# Mutating a minibinder against a PilZ domain-containing protein

The target was a PilZ domain-containing protein from a Bacillota bacterium.

Target sequence: MEKRRFTRVPFRIETEITAGELKFKGEVKDLSLRGMCILTEHLLEIGTPVDILLSLTGKQSNLVIMLQGKVIRKDAESIAVYFDTVELDSFIHLKNIVAYNSTDPEKIMAEYIQGLAEIS

Starting minibinder sequence: SEEIEEELYRIVMNQFKKAFRELDNLFDDFEDEKEELIELEQQGDDEDDEEIEELIEMVDFMMEFVRFMMKQLKKEMKRFIKIFRKLKRQRRRQ

Computed backbone of the complex, before any changes:
Amino acid sequence: MEKRRFTRVPFRIETEITAGELKFKGEVKDLSLRGMCILTEHLLEIGTPVDILLSLTGKQSNLVIMLQGKVIRKDAESIAVYFDTVELDSFIHLKNIVAYNSTDPEKIMAEYIQGLAEIS
Amino acid sequence: SEEIEEELYRIVMNQFKKAFRELDNLFDDFEDEKEELIELEQQGDDEDDEEIEELIEMVDFMMEFVRFMMKQLKKEMKRFIKIFRKLKRQRRRQ
Repeated sequence: MEKRRFTRVPFRIETEITAGELKFKGEVKDLSLRGMCILTEHLLEIGTPVDILLSLTGKQSNLVIMLQGKVIRKDAESIAVYFDTVELDSFIHLKNIVAYNSTDPEKIMAEYIQGLAEIS
Repeated sequence: SEEIEEELYRIVMNQFKKAFRELDNLFDDFEDEKEELIELEQQGDDEDDEEIEELIEMVDFMMEFVRFMMKQLKKEMKRFIKIFRKLKRQRRRQ
């Protein structure tokens, strides 16, 4: 019973995928800083560029995470996407969502700081 | 250059402030949702109470999730400030 309640929390994270003119919703199977696995019946070809919108929606407010990447694997009921571009404000939130299920949040913070140093 | 580094610091600090505002707003929305569900449970039919309790529990999990994100963001901001000040001191010695 405890596991079912934790599983339901991730389902309040809405996922929308755009590939060219095709736009559809999917269910997040796995999420990391480098990519995600999405349950969907839209099995896009490997190499297809995609835009991904992750959102947590309240009554009058919205938290949006914008990701860009490409399909690197497809399975019977899912696709895997590797991220090419993550905007800074999106990365801040993505990192914390990933850290919620992570055992090593210190490593995630180190990667964030290293990325900022490379900008200068 | 020192000017570029100071501008980067301002940009990153503004991003932290924006992120806190977004999370605060989301938490307040979930809090309002919870209050509405509690009121509905008190006014409603006993048959609906189990479904309403499940919704309250889900909103509680979302509030906990958002609170975790704000806590992590605070830690990240403190670490960034520390690292930036350390780098600034090292540059002055050169």

All structures here were computed, so every effect on binding is a prediction rather than a measurement.

## F80R

F80R, placed in the starting design, was predicted to be unfavorable to binding. On the binder's second helix, F80 had rested against target I113 and L116, whereas the mutant could not be placed reliably on the target. A charged arginine was probably a poor partner for those two aliphatic side chains. The starting sequence remained the working design.

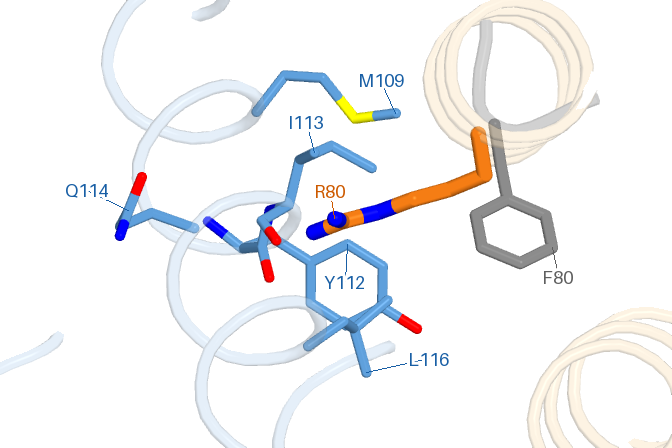
F80R overlaid on the earlier pose, with the old side chain in gray, the new one in orange and target residues, including I113 and L116, in blue. Only one of the repeated predictions is pictured each time, with dashes for its possible hydrogen bonds; the description keeps to bonds found in a majority of the models.

## I4A, K18R and L73T

With I4A, K18R and L73T, predicted binding rose. On the binder's first helix, position 4 had no lasting target contact in either form, and R18 kept the salt bridge that K18 had made with target D89. On the second helix, L73 had only grazed target I92 and N96, while T73 hydrogen-bonded to N96. The backbone of binder M69 also gained a hydrogen bond to that asparagine.

A small hydroxyl side chain plausibly suited the target's amide better than leucine had, although no mutant tested L73T alone. All three mutations entered the working design.

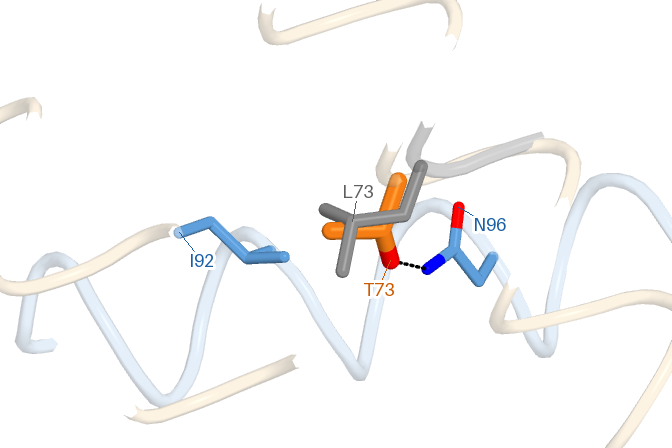
L73T beside target I92 and N96.

## F30Y

Taken alone, the F30Y mutant was expected to bind about as tightly as the working design. F30, on the binder's first helix, had made marginal contact with target R12, L56 and T57. Tyrosine added a hydrogen bond to the T57 backbone. Elsewhere, binder M58 gained contact with target P10, while binder M62 lost its packing against target L56. These changes may have offset one another, and the mutation was set aside.

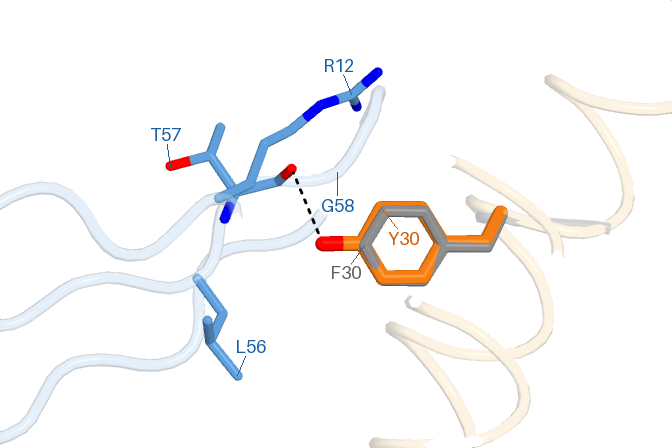
F30Y near target R12, L56, T57 and G58, with the old binder overlaid on the new pose.

## N25E, D29H and T73Q

Together, N25E, D29H and T73Q appeared highly unfavorable to modelled binding. Binder N25 had only brushed target S61, but D29, a turn along the first helix, had lain against the target loop from G58 to Q60. It had hydrogen-bonded to the backbone of target K59, Q60 and S61, and to the S61 side chain.

The mutant gave no dependable complex. A compact carboxylate can accept several hydrogen bonds at once, which histidine would struggle to reproduce, but disturbing the bond from binder T73 to target N96 may also have mattered. None of the three was kept.

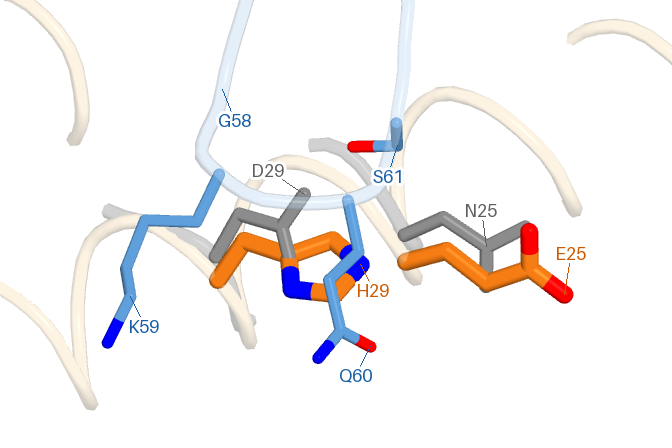
D29H and N25E overlaid on the earlier pose beside target G58, K59, Q60 and S61.

## A19Q, N25F and Q72E

Predicted binding dropped sharply given A19Q, N25F and Q72E. All three original residues had touched the target only lightly: A19 at target I92 and H93, N25 at target S61, and Q72 at target N96. The mutant's binding position was uncertain, and those faint contacts did not explain so large a loss. The working design was unchanged.

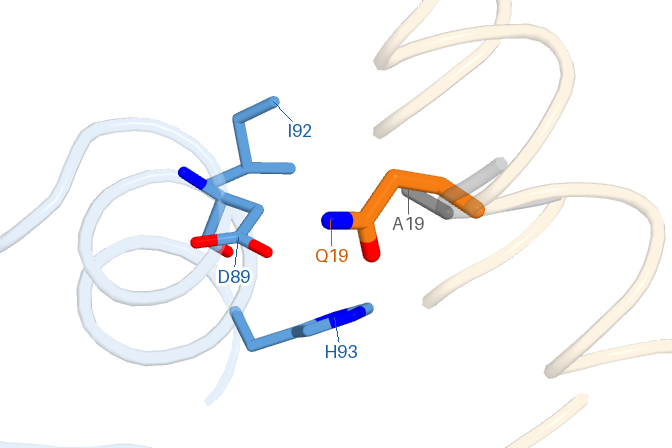
A19Q overlaid on the earlier pose near target D89, I92 and H93.

## A19V, E36V and F65Y

The mutant carrying A19V, E36V and F65Y was predicted to bind less tightly than the working design. Binder A19 had made little contact, but E36 had formed a salt bridge with target K59, and binder F65 had nestled among target P10, L56, I97 and Y100.

No trustworthy arrangement emerged for the mutant. Valine could not keep the salt bridge, and tyrosine may have pushed a hydroxyl into a largely nonpolar patch, but the effects could not be separated. The set was discarded.

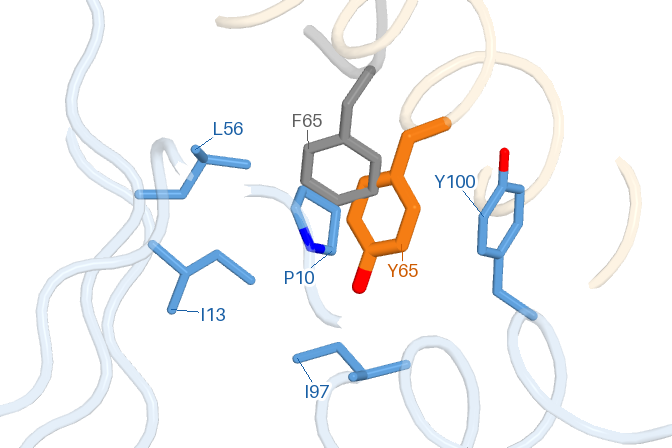
F65Y among target P10, I13, L56, I97 and Y100.

## E76R

In the working design, E76R seemed unfavorable to computed binding. E76, on the binder's second helix, had formed a salt bridge with target K95. Arginine still lay against K95, and it also reached target M109 and hydrogen-bonded to target N96. Those additions apparently did not repay the cost of turning an attractive charge pair into two neighboring positive charges. E76 stayed.

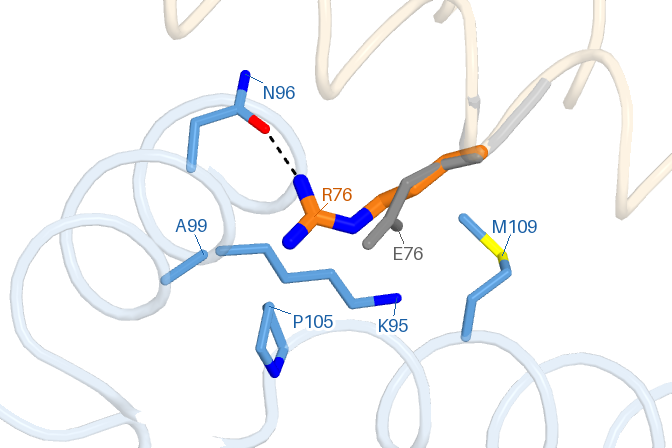
E76R near target K95, N96 and M109, with the old binder overlaid on the new pose.

## M69N

Given M69N, predicted binding fell steeply. On the binder's second helix, M69 had packed against H93, N96 and I97 of a target helix, and without it the binder could not be positioned with confidence. Asparagine is shorter and more polar than methionine, so it probably left space unfilled and brought an amide where nonpolar packing was needed. M69 was retained.

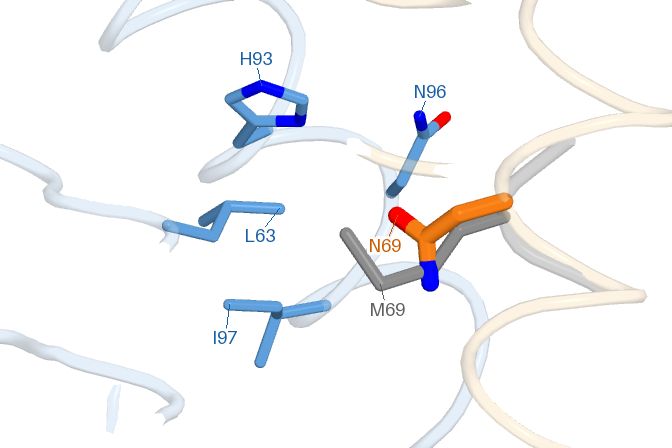
M69N overlaid on the earlier pose among target L63, H93, N96 and I97.

## A19M, F30Y and F61I

The mutant combining A19M, F30Y and F61I was expected to bind more tightly than the working design. Binder M19 reached across target D89, I92 and H93, a surface alanine had scarcely met. Binder Y30 packed against target T57 and hydrogen-bonded to its backbone. Binder I61 only skimmed target F11, whereas F61 had rested on target P10 and Y100. Meanwhile, binder F68 shifted from target A99 to N96, and binder M69 lost its contacts with N96.

Because F30Y alone had changed little and position 61 lost packing, the longer reach of M19 was a plausible but unproven explanation. All three were carried forward.

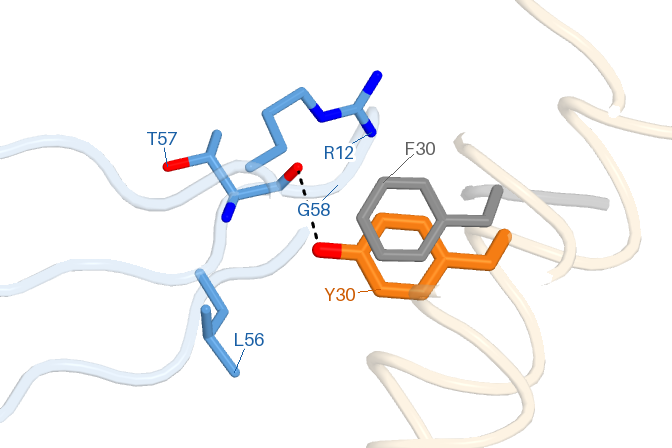
F30Y beside target R12, L56, T57 and G58.

## E36Q

E36Q appeared inconsequential for predicted binding. On the binder's first helix, the salt bridge from E36 to target K59 became a hydrogen bond from glutamine to the same lysine. This suggested that a negative charge was not essential there. The working design kept E36.

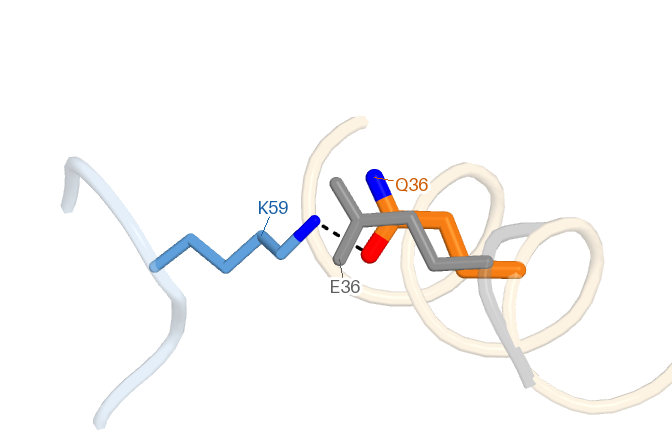
E36Q next to target K59.

## Q72G

With Q72G, modelled binding rose. Q72, on the binder's second helix, had pressed against target N96, while glycine made only glancing contact with target K95 and N96. Binder M69 regained its packing and backbone hydrogen bond with N96, and binder F68 recovered target A99, although binder M62 lost contact with target L56.

Glycine usually destabilizes a helix, but here removing a side chain may have let its neighbors settle closer to the target. Q72G joined the working design.

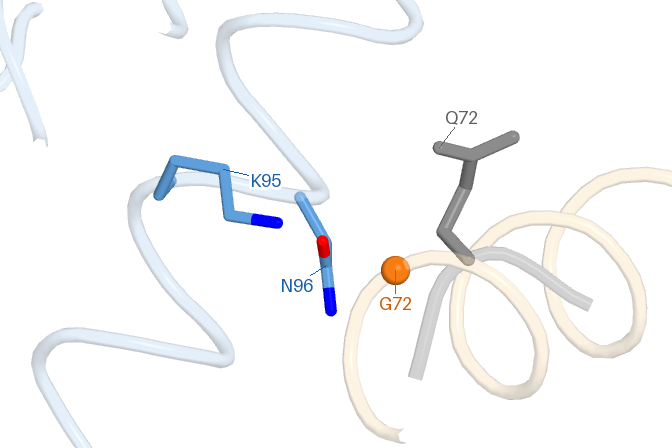
Q72G beside target K95 and N96.

## F65L

The F65L mutant was predicted to hold the target more tightly than the working design. Leucine, on the binder's second helix, kept the same target partners as phenylalanine: F11, L56, I97 and Y100. The gains lay nearby, where binder L26 met target T57, and binder M62 and M69 both packed against target L56. A smaller side chain that was still nonpolar probably allowed a closer fit around this patch. F65L was adopted.

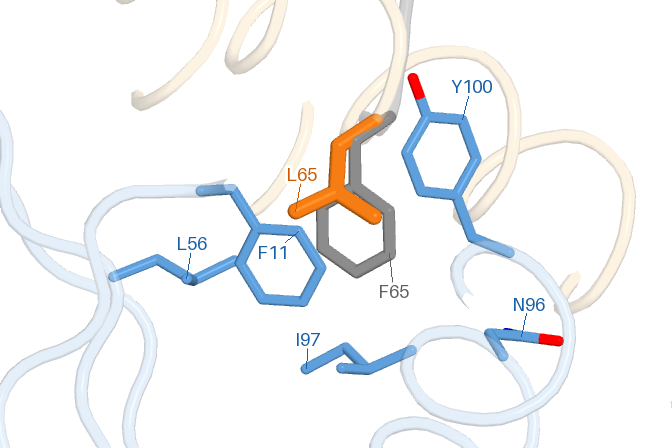
F65L among target F11, L56, I97 and Y100.

## E76D

Placed in the working design, E76D seemed to make little difference to computed binding. By this stage, binder E76 was packing against target I92, K95 and Y112, with a salt bridge to K95 and a hydrogen bond to Y112. Aspartate kept all of these except the packing on K95, and binder R79 came near that like-charged lysine. Charge apparently mattered more than length at position 76. The mutation was not taken up.

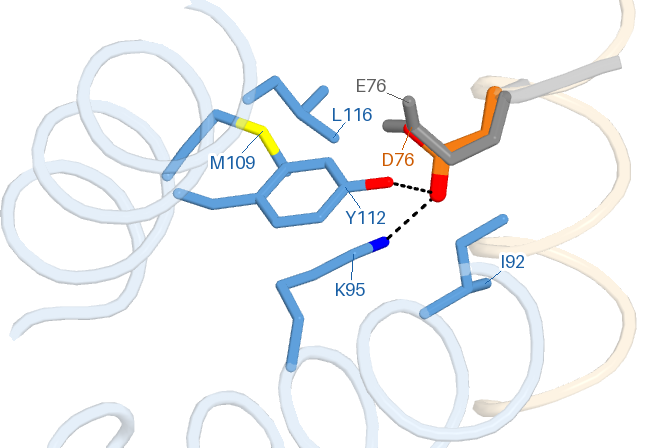
E76D near target I92, K95 and Y112.

## L26G, D29E and M62V

Predicted binding dropped greatly with L26G, D29E and M62V. Binder L26 had covered target L56 and T57, binder D29 had hydrogen-bonded to the target loop from K59 to S61, and binder M62 had lain against target F11, R12 and L56.

The mutant had no convincing placement. Glycine and valine likely removed packing, while the longer glutamate may have carried its carboxylate out of register with the loop. No single mutation could be blamed, and all were rejected.

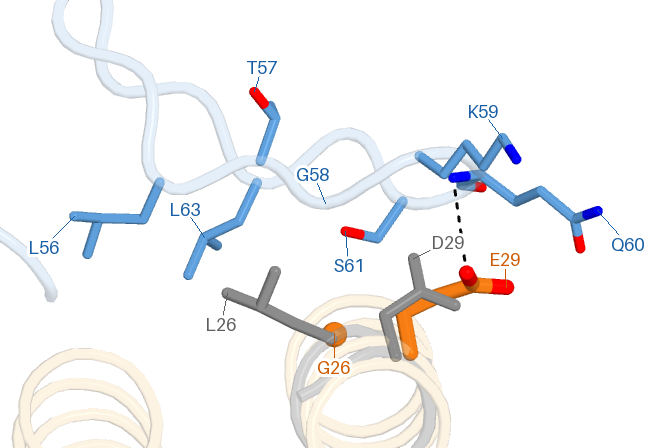
D29E and L26G beside target L56, T57, G58, K59, Q60 and S61.

## E36S

On its own, the E36S mutant was expected to bind about as tightly as the working design. Serine gave up the salt bridge to target K59 and formed no persistent contact in its place. Together with E36Q, this implied that the bridge contributed little, as is common when water competes for both charges. E36 was left in place.

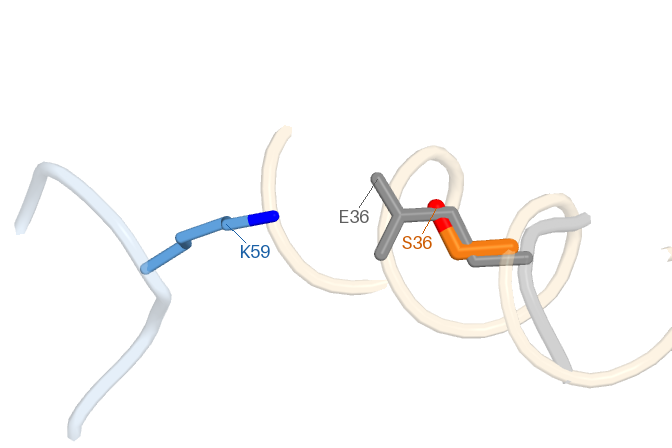
E36S with target K59.

## E76K

E76K was predicted to be unfavorable to binding. Lysine lost the glutamate's packing, its salt bridge to target K95 and its hydrogen bond to target Y112, and put a positive charge close to K95. Binder E64 also lost its packing against target Y100. As with arginine, charge repulsion was a likely cause, and E76 was kept.

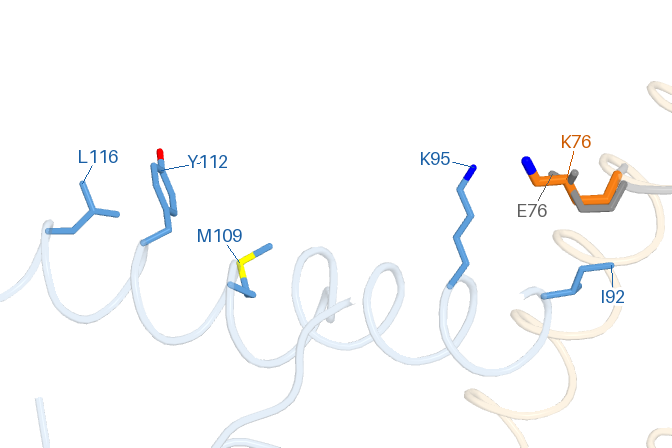
E76K near target I92, K95 and Y112.

## The final design

The best design overall was the one reached with F65L. It carried I4A, K18R, A19M, F30Y, F61I, F65L, Q72G and L73T, and was predicted to bind far better than the starting design, through a confidently modelled interface.

Final sequence: SEEAEEELYRIVMNQFKRMFRELDNLFDDYEDEKEELIELEQQGDDEDDEEIEELIEMVDIMMELVRFMMKGTKKEMKRFIKIFRKLKRQRRRQ

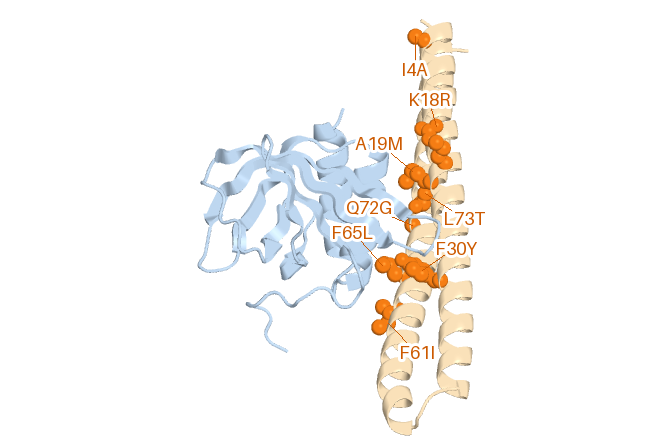
The final complex, with the target in pale blue, the binder in pale orange and side chains that differ from the start as orange spheres.

## What this target wants from a binder

The predictions favored a closely fitted nonpolar center, with binder L26, M62, L65, F68 and M69 covering target F11, L56 and the helix face from H93 to Y100. Methionine was strongly preferred to asparagine at binder position 69. Extra bulk was not always useful: leucine outperformed phenylalanine at 65, and glycine outperformed glutamine at 72. Binder M19 extended the packing over target D89, I92 and H93, though it was tested only alongside other mutations.

Around that center, the favored designs had aspartate at binder position 29 for the target's K59 to S61 loop, and threonine at 73 for target N96. The evidence for both also came from combined mutations. Single mutations showed a preference for an acidic residue at binder position 76, opposite target K95, whereas position 36 tolerated neutral polar replacements.

The predictions argued against positive charge at binder position 76, arginine at 80 and a short polar side chain at 69. More tentatively, they disfavored replacing binder D29 or trimming L26 and M62.